Client: A tyrosine, aromatic yet able to hydrogen-bond, stands out at this site on an ASCH domain-containing protein from Bacteroidota.

The target is: MTQITEYWTQFVNTVKDDSLSNLELSGSFHFGGIEDATSIAALVVDGVKTATGSLLWVFEAENNSVPSVGEYNIITDSENKPVCVIQTISLSVVPFDEVDAQFAFDCGEGDRTLESWREMYWEYIESECQRIEKTPDMKTPLVCEYFKVVYKKPLDKK

My starting minibinder is: MLDLRRLKTFTDPREQELVLEEFGRLAEEFRRALGMGSQQSIRGALRKAAAFLKELRLAVEDKGERAVAFYRRVQSLFREKIIFV

Predicted starting complex, target first:
């Protein structure tokens, strides 16, 4: 039994609504690189980070669908330990140069400005595009996702 | 991609082999994503595997105890190979 599976069970056991008895975990992942995962997960828990962007072309290159509204995911730290459960609440595809200051602020990273967000995301886009052999520009499509924290109690100690 | 609607009982060894081959492809995709360290690719591989497991559960739920037992075997493999055993 993994810590991720134990954490999911811990969350599901707190759900009072019988109509939610069929909750399914979509997966688990960390934000950022592994060395930043713990600090970014803390931003999520604290309600500072409520949004994330990802490159649409990677979903296409890897034959993956974009996230679904309503899906649940566990966010992990730098040691791959569960930190919280999030639920996706909205998703849109937005050209890079049309992402606005509100989305950048809601991503919650860095100084939360659009200028800082553009610098960080351009580096991310260039790196991914090099890997998938595409050439980005200012209209490169991003999957802009909002989510909410639905559970943040620590995994129970044995 | 395996179409589970083409399978009838989920107790025939040939059908079970097809399901296990598809699970194997999903597990390899996850292992490759993990090796690359791409969080977007990891998330995508996990979502794809979870969707497959859900579709399998729905496909076997009215096919009898042996079919449900096969689903539970695949679910156990999912925990070992994909959701960080």
């Amino acid at each position: 039994m993994t810590q991720i599976t134990e954490y999911w069970t811990q969350f599901v056991n707190t759900v009072k609504d019988d109509s939610l008895s069929n909750l399914e975990l979509s997966g688990s992942f960390h934000f950022g690189g592994i060395e930043d995962a713990t600090s970014i997960a803390a931003l999520v828990v604290d309600g500072v980070k409520t949004a994330t962007g990802s490159l649409l072309w990677v979903f296409e290159a890897e034959n993956n669908s974009v996230p679904s509204v309503g899906e649940y995911n566990i966010i992990t730290d730098s040691e791959n330990k569960p930190v919280c459960v999030i639920q996706t609440i909205s998703l849109s595809v937005v050209p890079f140069d049309e992402v606005d200051a509100q989305f950048a602020f809601d991503c919650g990273e860095g100084d939360r400005t659009l200028e800082s967000w553009r610098e960080m995301y351009w580096e991310y886009i260039e790196s991914e595009c090099q890997r998938i052999e595409k050439t980005p520009d200012m209209k490169t499509p991003l999957v802009c996702e909002y989510f909410k924290v639905v559970y943040k109690k620590p995994l129970d100690k044995k | 991609m395996l179409d589970l609607r083409r399978l009838k009982t989920f107790t025939d060894p040939r059908e079970q082999e097809l399901v296990l081959e598809e699970f194997g492809r999903l597990a390899e995709e996850f292992r490759r994503a993990l090796g690359m360290g791409s969080q977007q690719s990891i998330r995508g591989a996990l979502r794809k595997a979870a969707a497959f497991l859900k579709e399998l559960r729905l496909a076997v739920e009215d096919k009898g105890e042996r079919a449900v037992a096969f689903y539970r075997r695949v679910q156990s493999l999912f925990r070992e190979k994909i959701i960080f055993v």

Consultant: All structures and binding effects here are computed, with no experiment behind them. We compare each binder mutant with the parent sequence, the best design so far.

Client: Characterise the effect of isoleucine 83 to leucine, in helix 3. The isoleucine rests against target Ile4.

Consultant: Neutral: predicted binding is about the same, so isoleucine stays. Leucine trades that contact for a hydrogen bond from its backbone to target Thr2, perhaps an even exchange.

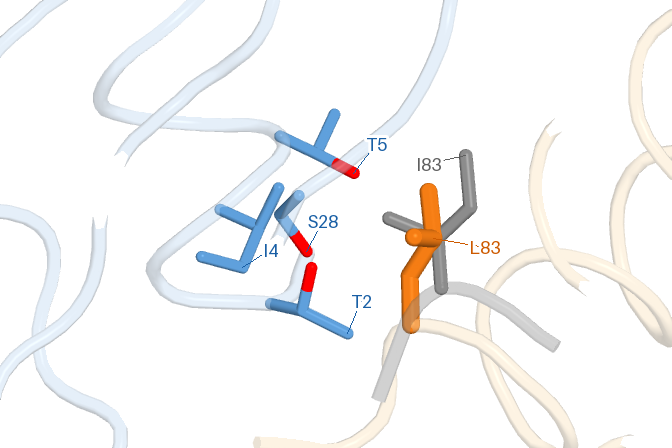
Isoleucine 83 (gray) to leucine (orange), with target Thr2, Ile4, Thr5 and Ser28 (blue). Only one of the repeated predictions is pictured each time, with dashes for its possible hydrogen bonds; the text follows the consensus of the predictions, so the two can differ.

Client: In helix 2, Gln40 nestles against target Ser54, Val58 and Phe59, hydrogen-bonding to Tyr124 and the Leu55 backbone. Would glutamine 40 to phenylalanine outcompete the parent sequence?

Consultant: No, it is predicted to lose badly. No reliable binding pose emerges. The ring cannot make those hydrogen bonds and may crowd the pocket.

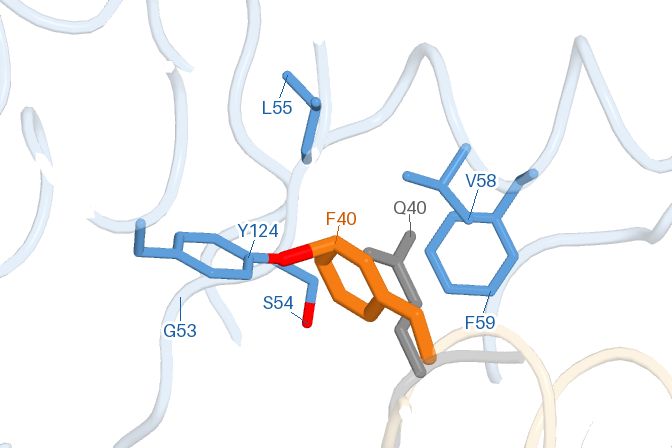
Glutamine 40 to phenylalanine, with target Leu55, Val58, Phe59 and Tyr124.

Client: In that same pocket, does glutamine 40 to glutamate improve or worsen binding?

Consultant: It greatly worsens predicted binding, again leaving the pose uncertain. Glutamate keeps the shape but adds a charge and loses a hydrogen-bond donor, so the pocket probably needs the neutral amide. Glutamine stays.

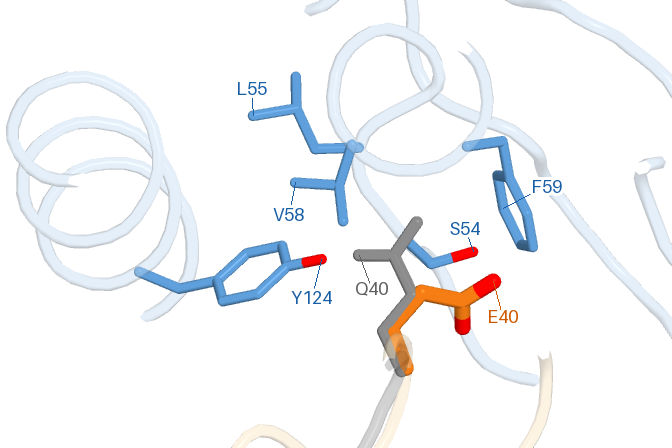
Glutamine 40 to glutamate, overlaid on the earlier pose, with target Leu55, Phe59 and Tyr124.

Client: Characterise glycine 44 to alanine, where helix 2 just brushes target Asn64.

Consultant: Unfavourable: modelled binding suffers, and glycine stays. The mutant cannot be placed with confidence; possibly even a methyl group is too bulky here.

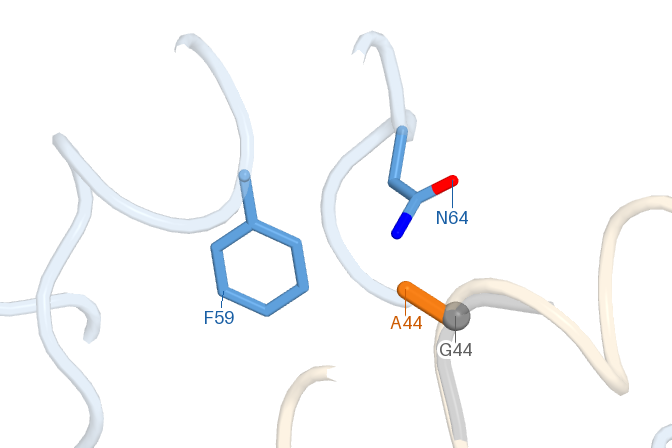
Glycine 44 to alanine, overlaid on the earlier pose, with target Phe59 and Asn64.

Client: Lys54 in helix 2 lies against target Glu24. Would lysine 54 to tyrosine outcompete the parent sequence?

Consultant: No, it is expected to lose, so lysine stays. Tyrosine finds no lasting partner. Elsewhere, binder Gln39 exchanges target Gly32 for Phe29 and Thr52, and binder Ile42 also meets that phenylalanine. Removing a positive charge near target Glu24 may be the cost.

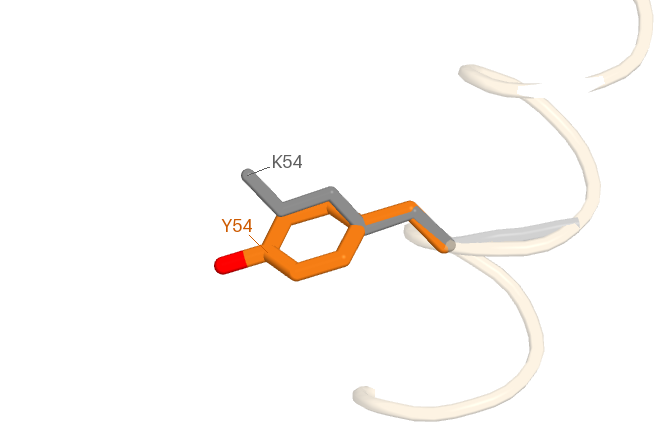
Lysine 54 to tyrosine, with the old binder overlaid on the new pose.

Client: Gln39 in helix 2 touches target Phe31 and hydrogen-bonds to the Gly32 backbone. Does glutamine 39 to histidine improve or worsen binding?

Consultant: It worsens predicted binding, so glutamine stays. There is no dependable pose to interpret, though a stiffer ring might miss partners that glutamine reaches.

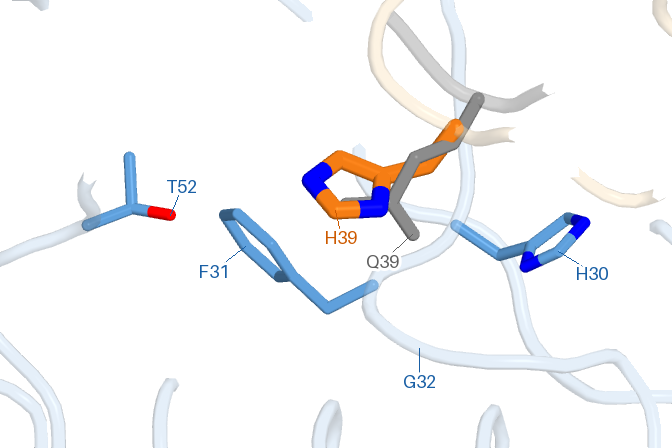
Glutamine 39 to histidine, with target His30, Phe31, Gly32 and Thr52.

Client: Characterise phenylalanine 84 to aspartate, in the binder's tail. The ring only grazes target Thr2, Ile4, Ser28 and Asn80.

Consultant: Favourable: predicted binding improves, and Asp84 joins the parent sequence. It merely skims target Thr2. Binder Arg47 and Leu53 gain packing against target Glu71 and Glu24 respectively, while binder Lys54 shifts from target Glu24 to Leu23. The local contacts don't explain the gain, though a polar residue may suit this loosely engaged position.

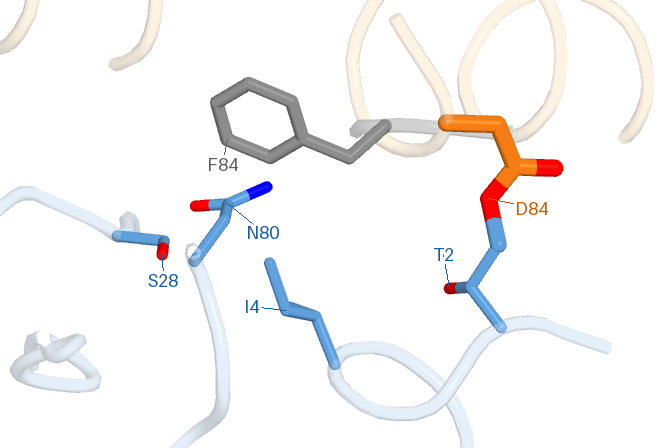
Phenylalanine 84 to aspartate, with target Thr2, Ile4, Ser28 and Asn80.

Client: Leu46 in helix 2 sits against the target strand at Gly27 and Ser28. Would leucine 46 to glutamine outcompete the parent sequence?

Consultant: Yes, by a wide predicted margin, and it is carried forward. Glutamine still touches target Gly27 and hydrogen-bonds to the Ser28 backbone. Binder Gln39 gains hydrogen bonds to target His30, and binder Arg47 meets target Val66, though binder Lys54 leaves target Leu23. Satisfying a polar backbone group on the strand probably helps.

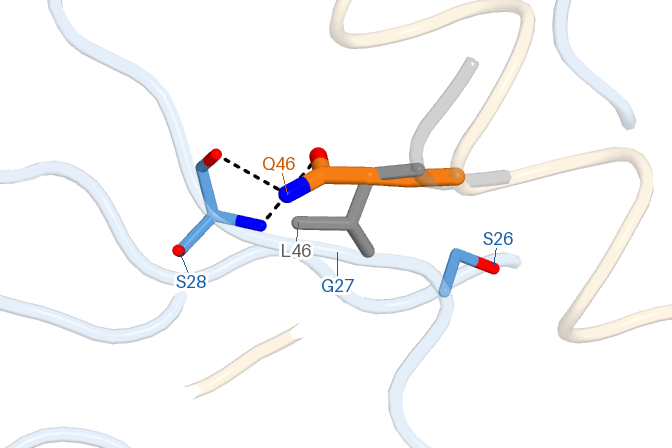
Leucine 46 to glutamine, with target Ser26, Gly27 and Ser28.

Client: Ala51 in helix 2 has no consistent target contact. Can you tell me whether alanine 51 to arginine improves or worsens binding?

Consultant: Neither; it looks neutral in the model, so alanine stays. Arginine hydrogen-bonds to target Ser65 and Ser68, perhaps only repaying the cost of restraining a long side chain.

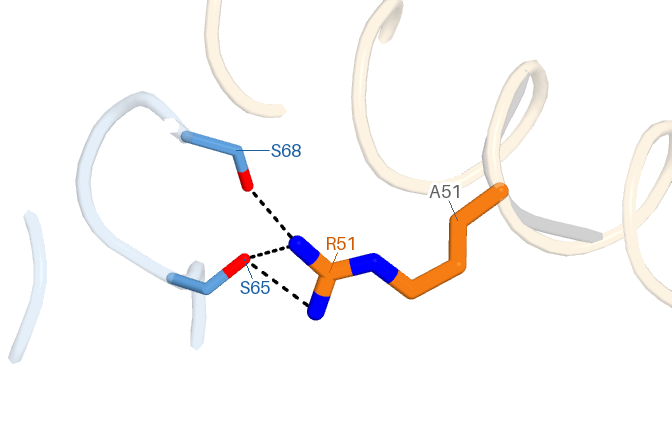
Alanine 51 to arginine, with target Ser65 and Ser68.

Client: Characterise arginine 79 to methionine, where helix 3 leans on target Thr5.

Consultant: Favourable: computed binding improves, and Met79 is kept. It retains target Thr5 and adds Leu25, suggesting that this patch prefers a nonpolar partner. Binder Asp84 also settles against target Ile4, while binder Arg43 leaves target Pro67.

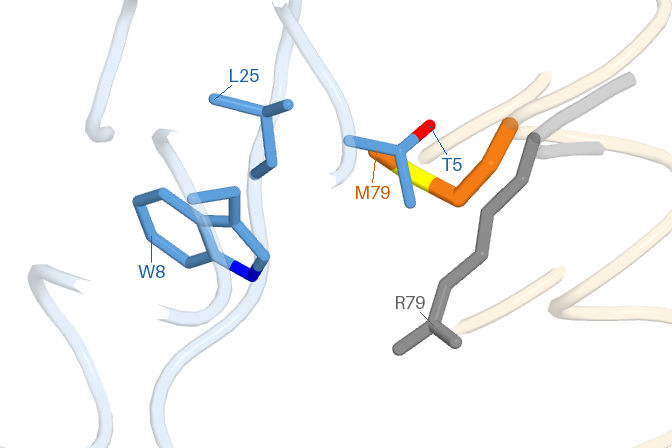
Arginine 79 to methionine, with target Thr5, Trp8 and Leu25.

Client: Ala45 in helix 2 scarcely reaches target Asn64. Would alanine 45 to threonine outcompete the parent sequence?

Consultant: Plausibly not; they are predicted to be evenly matched, so alanine stays. Threonine makes the same glancing contact, apparently with no target partner for its hydroxyl.

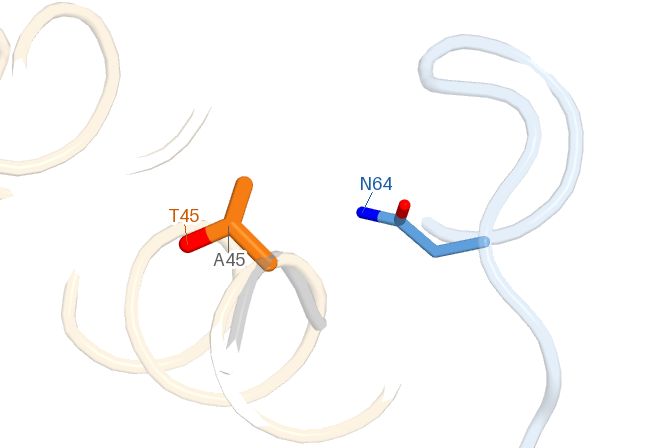
Alanine 45 to threonine, with target Asn64.

Client: Binder Met79 touches target Thr5 and Leu25. Does methionine 79 to phenylalanine improve or worsen binding?

Consultant: Neither, as modelled, and methionine stays. The ring keeps both contacts and adds target Trp8, so covering Leu25 with something nonpolar may already capture the benefit.

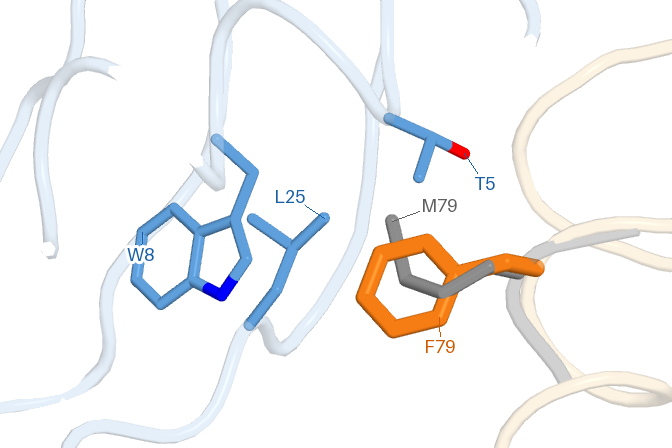
Methionine 79 to phenylalanine, with target Thr5, Trp8 and Leu25.

Client: Characterise glutamine 46 to methionine. The glutamine touches target Gly27 and bonds to the Ser28 backbone.

Consultant: Unfavourable: predicted binding suffers. Methionine touches both residues but lacks the hydrogen bond, a likely cause. The binder's tail also loses contacts with target Ile4 and Asn80. New ones, from binder Lys48 and Tyr71 to target Asn64 and Glu24 respectively, apparently don't compensate.

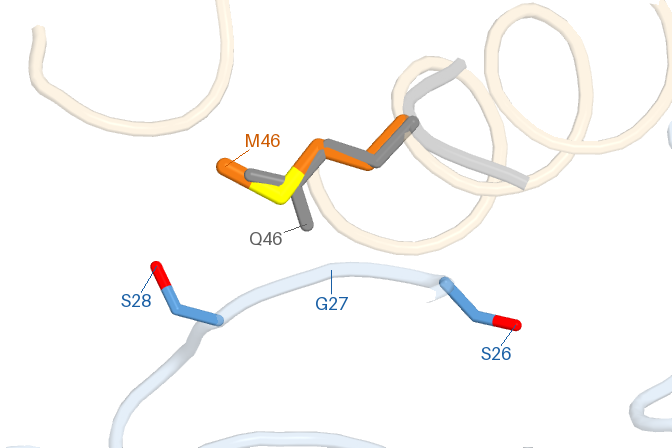
Glutamine 46 to methionine, with target Ser26, Gly27 and Ser28.

Client: Met36 in helix 1 rests on target Arg131. Would methionine 36 to tryptophan outcompete the parent sequence?

Consultant: Plausibly not; the predictions are about level, so methionine stays. Tryptophan lies against target Glu62 instead, and binder Arg43 regains target Pro67. One surface contact seems as good as the other.

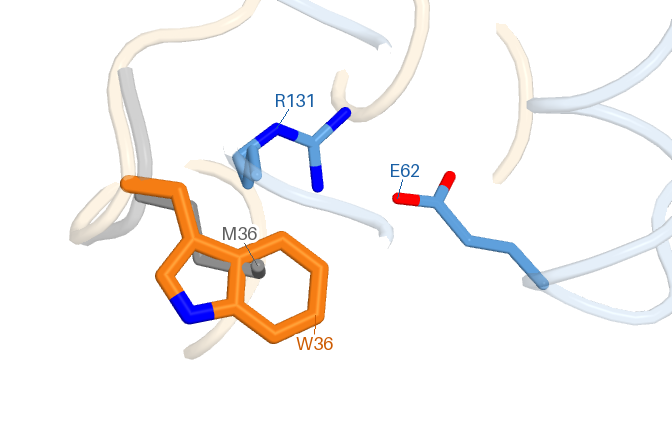
Methionine 36 to tryptophan, with target Glu62 and Arg131.

Client: Arg57 in helix 2 lies along target Glu24 and forms a salt bridge with it. Does arginine 57 to proline improve or worsen binding?

Consultant: It worsens modelled binding, so arginine stays. Proline has no stable target contact. It removes the salt bridge and may distort the helix, and this mutation cannot separate those effects.

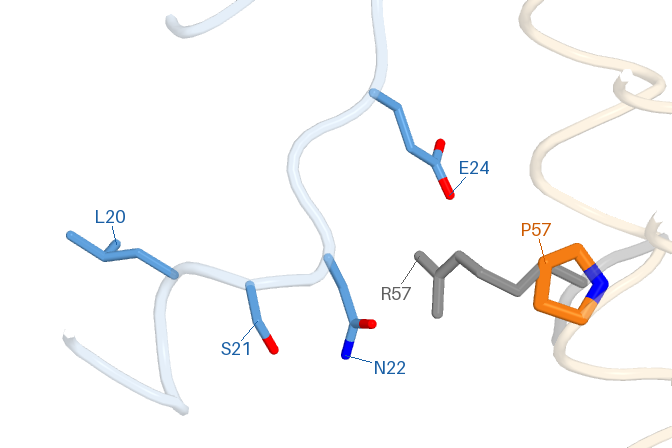
Arginine 57 to proline, with target Leu20, Ser21, Asn22 and Glu24.

Client: Characterise glutamine 46 to isoleucine, replacing the amide that meets target Gly27 and Ser28.

Consultant: Unfavourable: predicted binding suffers greatly, and glutamine stays. Isoleucine keeps only target Gly27. Binder Met79 and Asp84 lose target Leu25 and Ile4 respectively, although binder Arg47 and Lys48 gain contacts. Beyond the missing hydrogen bond, branching near the backbone may fit poorly against the strand.

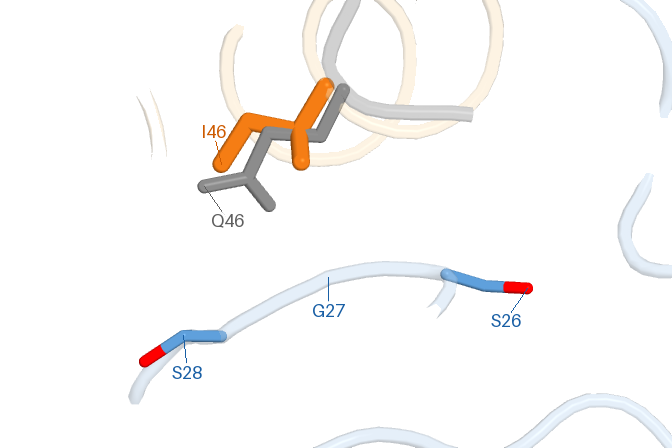
Glutamine 46 to isoleucine, with target Ser26, Gly27 and Ser28.

Client: Would alanine 45 to serine, at that faint contact with target Asn64, outcompete the parent sequence?

Consultant: Plausibly not; they look evenly matched in the model, so alanine stays. Serine also just brushes that asparagine, suggesting that this position contributes little.

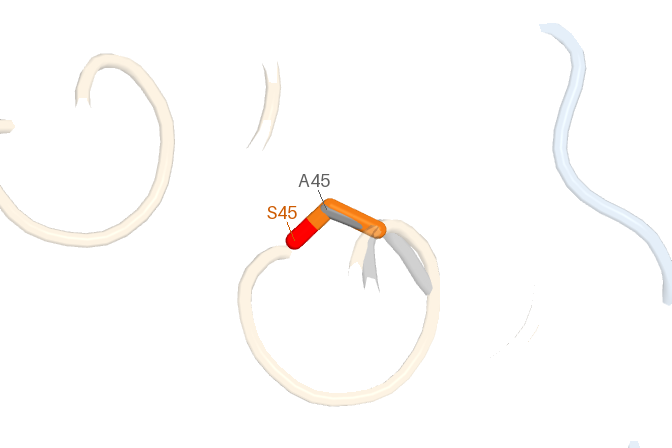
Alanine 45 to serine on the binder.

Client: Which design comes out best overall?

Consultant: The one combining phenylalanine 84 to aspartate, leucine 46 to glutamine and arginine 79 to methionine. It is predicted to bind far better than the start, with a confidently modelled interface.

Its sequence is: MLDLRRLKTFTDPREQELVLEEFGRLAEEFRRALGMGSQQSIRGAQRKAAAFLKELRLAVEDKGERAVAFYRRVQSLFMEKIIDV

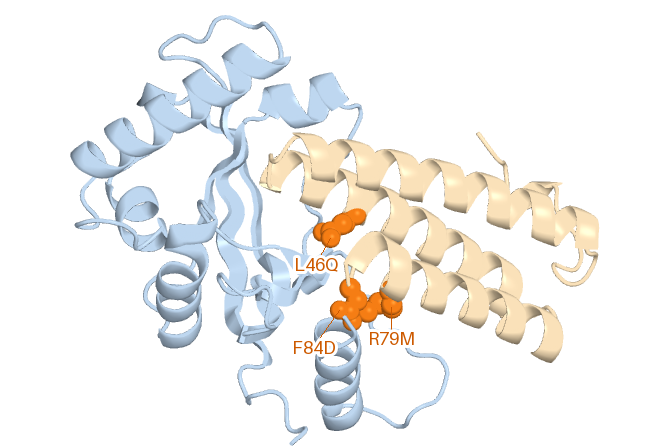
The final complex, with the target pale blue, the binder pale orange and the changed side chains as orange spheres.

Client: What does this target want from a binder?

Consultant: The predictions favour a largely polar helix 2 carrying the interface. Its glutamines at 39, 40 and 46 hydrogen-bond to the target at His30, the Tyr124 pocket and the Ser28 backbone respectively. Positive side chains face the target's acids: binder Lys54 and Arg57 meet Glu24, while binder Arg43 and Arg47 form salt bridges with Glu71, Arg43 also reaching target Glu145. No mutant tests those last two arginines.

Beyond that helix, the models favour methionine or phenylalanine at binder position 79, against target Leu25, and aspartate at 84, which in the final complex hydrogen-bonds to target Ile4 and Thr5. Binder positions 36, 45, 51 and 83 tolerate the mutations tried, without gain. The changes predicted to be worth avoiding are a ring at 39 or 54, a ring or acid at 40, enlarging Gly44, a nonpolar side chain at 46 and proline at 57.